# Antibody Fv designs against a halobacterial plasmid stabilization protein

Target, plasmid stabilization protein from Halobacteria: MNRSRTTRRVLLAGGAAAFGAAIAGCTGDSDSGSGSGSGDDNAVMAGTRNQPTAFVPEELEVSAGTTVTWEWGTDNHNIHVQNQPEGADWPGESEVFNEGHEYSYTFEIPGTYEYICQPHASRGMAGAIVVEE

Starting Fv and first template, numbered sequentially along each chain: VH: EVQLQESGPSLVKPSQTLSLTCSVTGDSVTSKFWSWIRKFPGNKLEYMGYIRRSGKTYYHPSLKSRISITRDTSKNQYYLQLNSVTTEDTATYYCASRSGDVWGAGTTVTVSS VL: DIVLTQSPATLSVTPGDSVSLSCRASQSIDKALHWYQQKSHESPRLLIKYASYSMSGIPSRFSGSGSGTDFTLSINSVETEDFGMYFCQQRKSDPFTFGGGTKLEIK

Predicted complex (target, then binder):
Amino acid sequence: MNRSRTTRRVLLAGGAAAFGAAIAGCTGDSDSGSGSGSGDDNAVMAGTRNQPTAFVPEELEVSAGTTVTWEWGTDNHNIHVQNQPEGADWPGESEVFNEGHEYSYTFEIPGTYEYICQPHASRGMAGAIVVEE
Amino acid sequence: EVQLQESGPSLVKPSQTLSLTCSVTGDSVTSKFWSWIRKFPGNKLEYMGYIRRSGKTYYHPSLKSRISITRDTSKNQYYLQLNSVTTEDTATYYCASRSGDVWGAGTTVTVSS
Amino acid sequence: DIVLTQSPATLSVTPGDSVSLSCRASQSIDKALHWYQQKSHESPRLLIKYASYSMSGIPSRFSGSGSGTDFTLSINSVETEDFGMYFCQQRKSDPFTFGGGTKLEIK
């Protein structure tokens, strides 16, 4: 059942916040340039405690040349590509992994990349990366 | 549980601007890509456009010169504005998540003198 | 724009019949096709994502198949609650486009 999808509203979703918040003290003079959230905007959770069968954020926008990082926050996920721009060769992360796994990919070709988690596809676990020029 | 509700006028005169509101509950208007879709008489569906999490928009090319999609994060709402309407813009208008998982109930707008 | 052609435009059936609804794309869209049901006075309901992945809560009598340009929504043993409109939607590229719909009605 995909009832946990509706709790995605708590999405603090803009939220890659876990990354951003962790960095707050590391720059030393963060009050002058504390907008260092670009790395936070390039991350997707494969499952979270509140949304164990969702990609969070479900849809992410990045510039061409950006590396996106997925972190497994819960068990039993993969990244199975469903759609990508002509000429792109994103393989996804076809093997199933559990909490703590990390995967990255650098998107060069502009367009929309759509993917699912095969173990949780019937629960609506799907996501998209929109790559701009 | 995410819910979407359209609101706005049911009747608009030709050459005027159609303005609709989508109220989002159970989710943040900045957490997803949110879209407007309309269904014409005769059951033809048209994907009008969407607003991204960043606030950038995509518009159907045929509407680009007269459509605007905006949002207000403090009210948790997003909006459709369609300028210079004609009788051909008579349709039922839906707000929906871009994924298609969640739709509003729809609001029927008639464009007539 | 990618054009989706749904056929037939209308299917008249008796409850208990099994049916197939066709959606054909003007160019390959891989598996980037969604199926929606819309009953009278209701909003569209997403049935199938990406050609074959049924959404939670959708009866098992609904299934989707296809890839490339030819896609099928199958309903085994139609029930009276299934009557209404069915739309396919391509998600390969913006603008997303819908098929013209198939009306499933009682014979």

All structures and binding outcomes described here were computed predictions, not measurements.

## Design 1: heavy G26F and light Y50N

Together, heavy G26F and light Y50N were predicted to leave the Fv binding far less tightly. Light Y50, in CDR-L2, had rested against target Q82, E114 and I116 and hydrogen-bonded to E114, while heavy G26 had no consistent contact. The variant could not be placed reliably. Losing the ring was a plausible cause, although neither change was isolated.

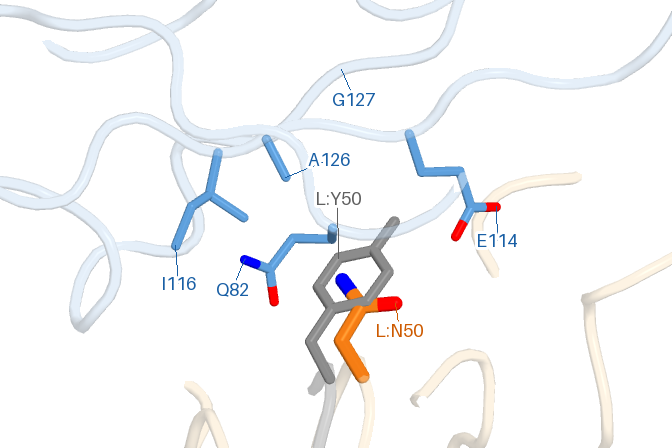
Light Y50N near target Q82, E114 and I116, with the old side chain gray, the new one orange and target residues blue. In every panel, a dashed line is a polar contact in that particular model; a bond that most other predictions lack is treated as absent in the text.

## Design 2: heavy R53L

When introduced into the template, heavy R53L had essentially no effect on predicted binding. Leucine kept this CDR-H2 position against target P57 but lost arginine's hydrogen bond to the target E59 backbone. A new contact between heavy F33 and target L60 may have compensated. The change was not kept.

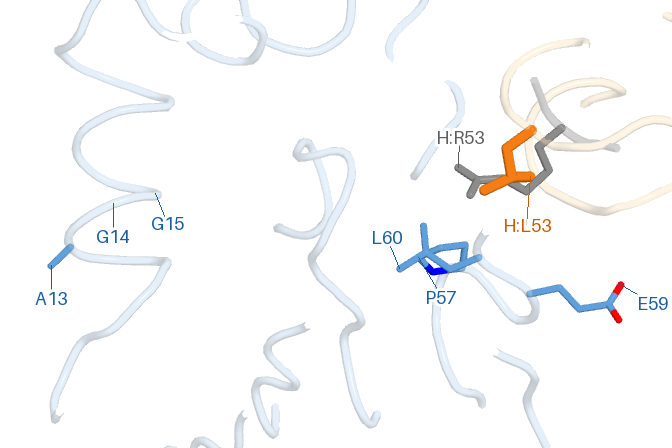
Heavy R53L near target P57, E59 and L60.

## Design 3: heavy G26E and heavy S99A

Where heavy G26E and S99A were made, modelled affinity slipped. Heavy G26 in CDR-H1 had no regular partner, and heavy S99 in CDR-H3 only grazed target E58 and E59. Added negative charge might suit this acidic site poorly, but no dependable complex emerged, and the contacts did not explain the loss.

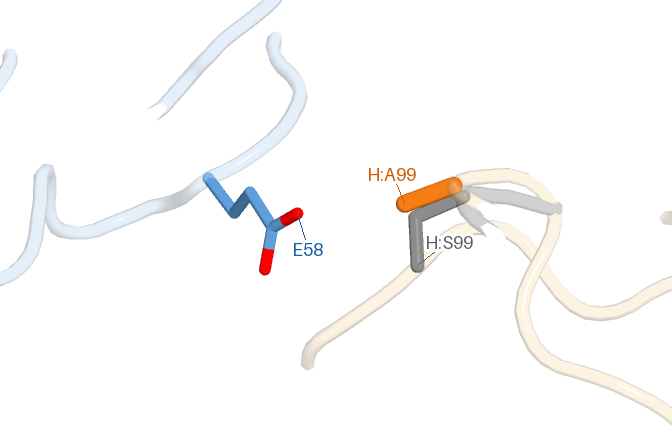
Heavy S99A near target E58.

## Design 4: heavy R52G and light K92W

The variant with heavy R52G and light K92W showed much poorer predicted binding. Heavy R52 had formed salt bridges with target E61 and E132, and light K92 had hydrogen-bonded to target N83 and the Q84 backbone. Each change removed a positive charge and an interacting side chain, so either could have been responsible. The new binding geometry was uncertain.

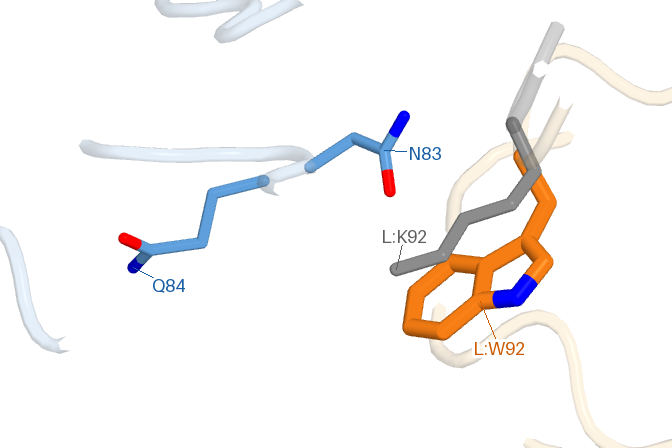
Light K92W near target N83 and Q84.

## Design 5: heavy R53K

Heavy R53K was expected to leave the Fv holding the target far less tightly. Arginine had lain against target P57 and bonded to the E59 backbone, whereas lysine gave no trustworthy placement despite keeping the charge. Since leucine had been tolerated without that hydrogen bond, the contacts offered no clear explanation.

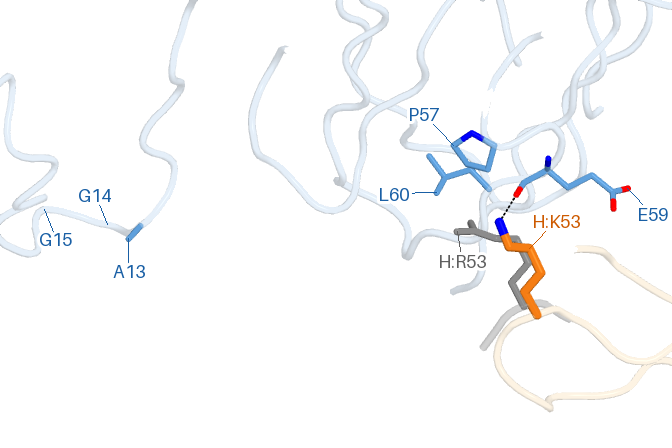
Heavy R53K near target P57, E59 and L60.

## Design 6: light D30N and light Y50S

Introducing light D30N and Y50S severely impaired computed binding. Light D30 had only brushed target Q82 and N83, while light Y50 had covered target Q82, E114 and I116. Serine retains a hydroxyl but lacks tyrosine's reach and surface, making it the likelier cause, though the paired changes and an uncertain complex left this unproven.

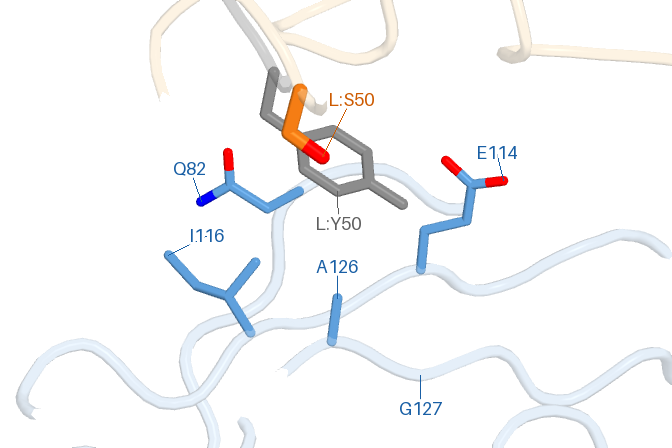
Light Y50S near target Q82, E114 and I116.

## Design 7: heavy R52E

With heavy R52E, predicted affinity fell steeply. This CDR-H2 arginine had paired with target E61 and E132. No reliable complex was obtained, but glutamate presumably replaced that attraction with repulsion between carboxylates.

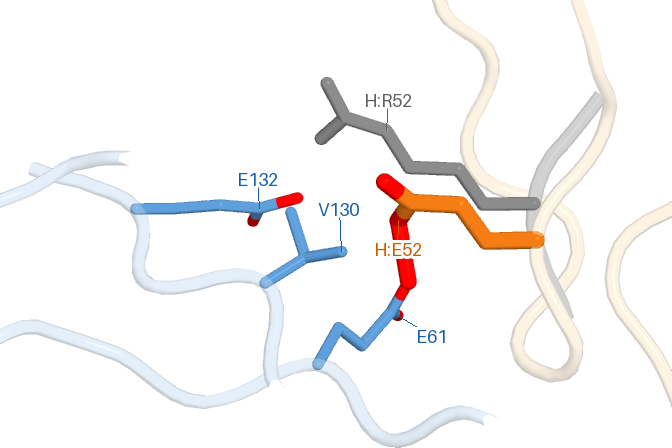
Heavy R52E near target E61, V130 and E132.

## Design 8: light Y50V

The light Y50V variant showed far poorer modelled binding, with no settled position on the target. Valine is hydrophobic, but it cannot hydrogen-bond to target E114 and was probably too short to span target Q82 and I116. This single change supported the idea that losing the tyrosine had also hurt the asparagine and serine variants.

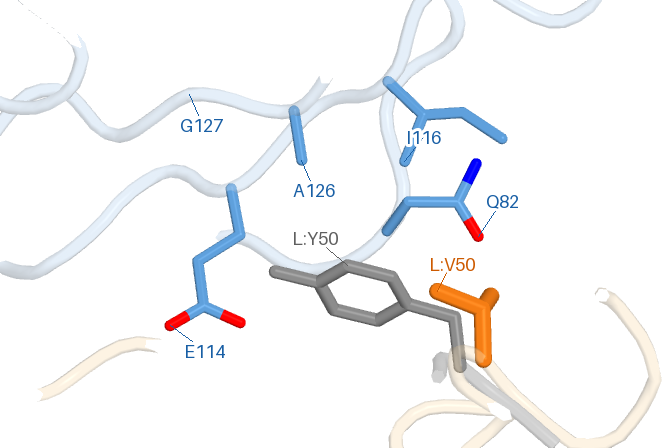
Light Y50V near target Q82, E114 and I116.

## Design 9: heavy D101H and light Y53W

Heavy D101H with light Y53W was predicted to leave binding much weaker. Heavy D101 had sat near the like-charged target E58, and light Y53 against target I116 and A121. Any relief of repulsion was apparently outweighed, perhaps by tryptophan's bulk or an altered CDR-H3 shape. The variant's placement was doubtful, and the two effects could not be separated.

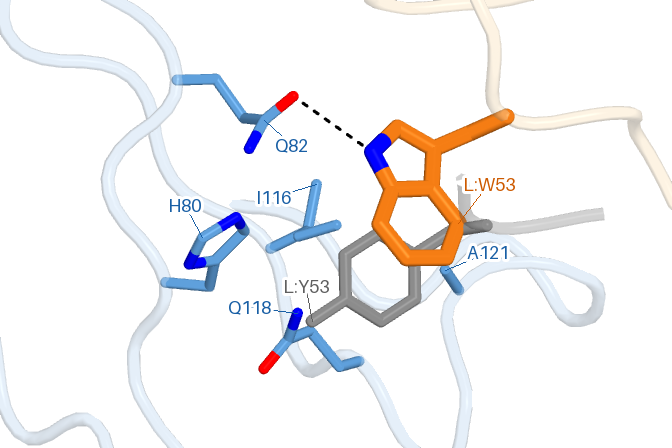
Light Y53W near target H80, I116, Q118 and A121.

## Design 10: light A32N

When introduced into the still unchanged template, light A32N improved predicted binding. Both side chains at this CDR-L1 position touched target N83, and an amide may have suited that polar neighbor better. However, light R91 lost its salt bridge to target E114, and light K92 its bond to the target Q84 backbone, so the contacts did not readily explain the gain. This design became the template.

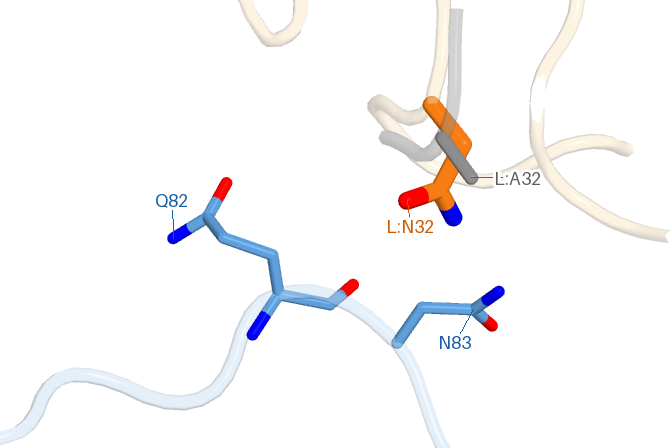
Light A32N near target Q82 and N83.

## Design 11: heavy F33L and light F96D

Where heavy F33L and light F96D were made, computed affinity dropped far below the new template's. Heavy F33, in CDR-H1, had pressed against target E59 and V130 and made a backbone hydrogen bond to E59. Light F96 had scarcely reached target E114. Leucine may have covered less surface, or aspartate may have repelled the target glutamate, but there was no credible complex to distinguish these possibilities.

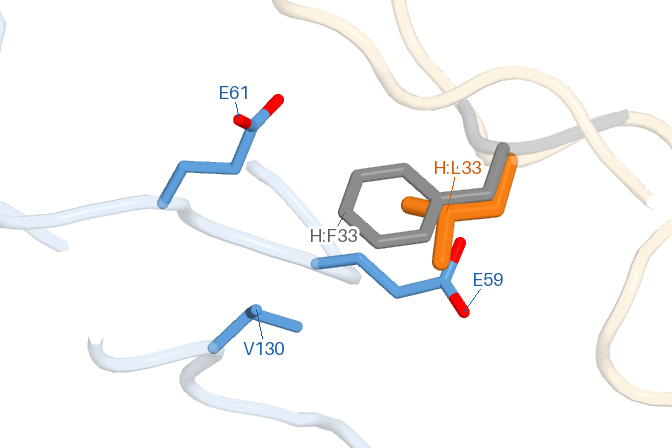
Heavy F33L, laid onto the earlier design's pose, near target E59, E61 and V130.

## Design 12: heavy R98W

The heavy R98W variant showed far better predicted binding. In the template, this CDR-H3 arginine had lain against target E59 and formed salt bridges with E59 and E114. Tryptophan gave up those charge pairs and spread across target E59, T112, E114 and A128, while heavy R53 gained a backbone hydrogen bond to target E61. A broad ring seemingly suited this patch better than a charge, since even glutamates offer nonpolar stems for packing. The change was carried forward.

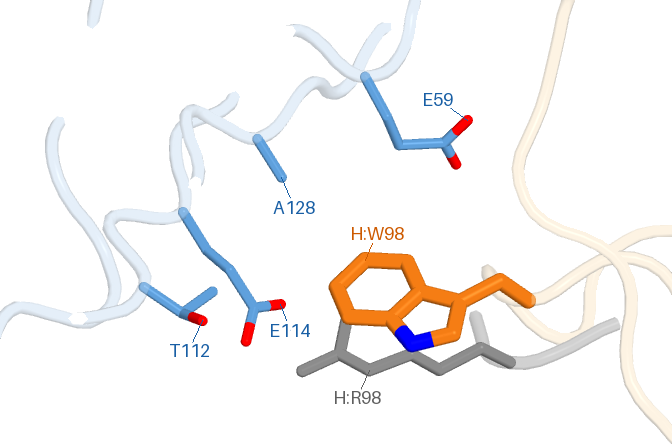
Heavy R98W near target E59, T112, E114 and A128.

## Design 13: light S52E and light S54R

Light S52E and S54R were expected to leave the Fv binding more tightly. Before and after, light position 52 had no lasting target contact and light position 54 only skimmed target S122. Direct contacts therefore did not account for the gain, and neither CDR-L2 change could be credited alone. Both entered the template.

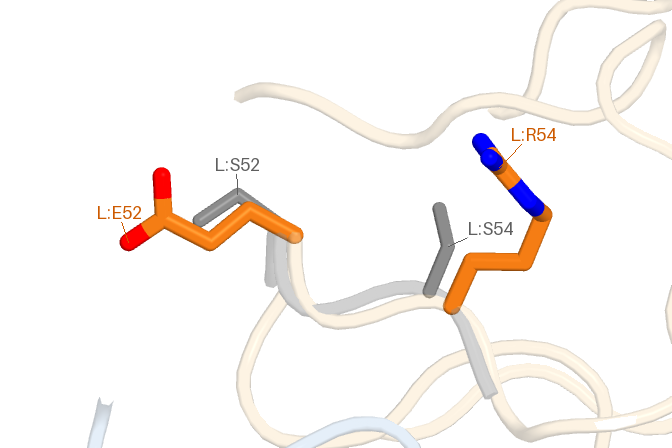
Light S52E and S54R, with no target residue close enough to be drawn.

## Design 14: heavy R52K and light R91T

Introducing heavy R52K and light R91T made little difference to modelled binding. Lysine reproduced arginine's contact with target E61 and its salt bridge to E132, suggesting that either positive side chain could serve. Threonine lost light R91's backbone hydrogen bond to target N83 and made only glancing contact with N83 and E114. The template was retained.

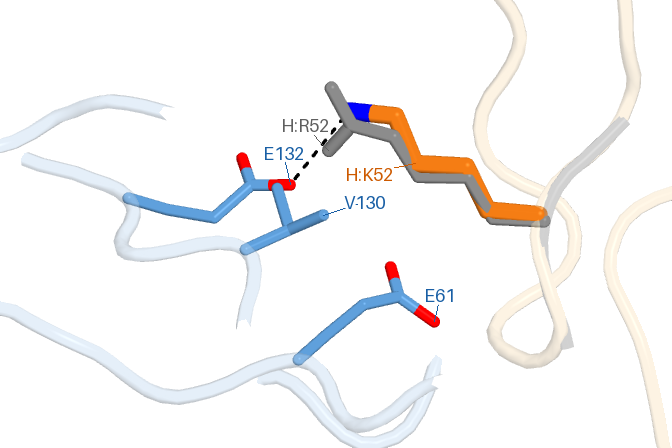
Heavy R52K near target E61, V130 and E132, with the old binder laid onto the new pose.

## Design 15: heavy R53L

When heavy R53L was made in this later template, predicted affinity slipped. Arginine had contacted target P57, bonded to the E59 backbone and used its own backbone to bond to target E61. Leucine merely grazed target E59, L60 and E61. Unlike in design 2, it lost the target P57 contact, suggesting that its tolerability depended on the surrounding interface. The change was dropped.

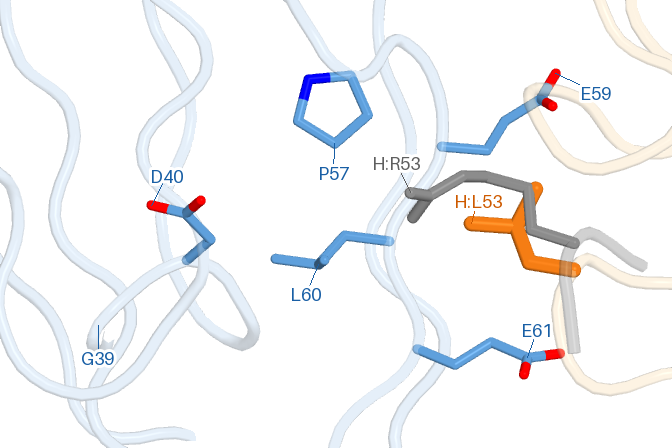
Heavy R53L near target P57, E59, L60 and E61.

## The final design and what the predictions favored

Design 13 was the best, with far better predicted binding than the starting Fv. It carried heavy R98W and light A32N, S52E and S54R.

Final sequence: VH: EVQLQESGPSLVKPSQTLSLTCSVTGDSVTSKFWSWIRKFPGNKLEYMGYIRRSGKTYYHPSLKSRISITRDTSKNQYYLQLNSVTTEDTATYYCASWSGDVWGAGTTVTVSS VL: DIVLTQSPATLSVTPGDSVSLSCRASQSIDKNLHWYQQKSHESPRLLIKYAEYRMSGIPSRFSGSGSGTDFTLSINSVETEDFGMYFCQQRKSDPFTFGGGTKLEIK

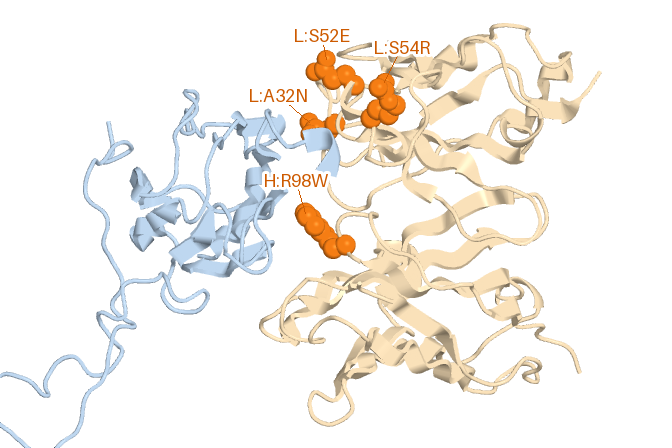
The whole final complex, with the target pale blue, the binder pale orange and side chains that differ from the start as orange spheres.

The predictions favored aromatic packing supported by polar contacts. The clearest preferences were tryptophan at heavy 98, over target E59, E114 and A128, and tyrosine at light 50, against target Q82 and I116 and bonded to E114. Heavy F33 and light Y53 added ring contacts, though neither was changed alone.

Heavy 52 appeared to need a positive charge facing target E61 and E132, and arginine was the safest choice at heavy 53. Asparagine was preferred to alanine at light 32, beside target N83. Hydrogen bonds also linked heavy S54 to target E61, light R91 and K92 to target N83, and the light S56 backbone to target S122. Light E52 and R54 were favored as a pair, for unclear reasons.

The predictions argued against small side chains at light 50, an acid at heavy 52 and lysine at heavy 53. They also cautioned against answering every target glutamate with a positive charge, because the largest predicted gain came from trading salt bridges for a broad aromatic ring.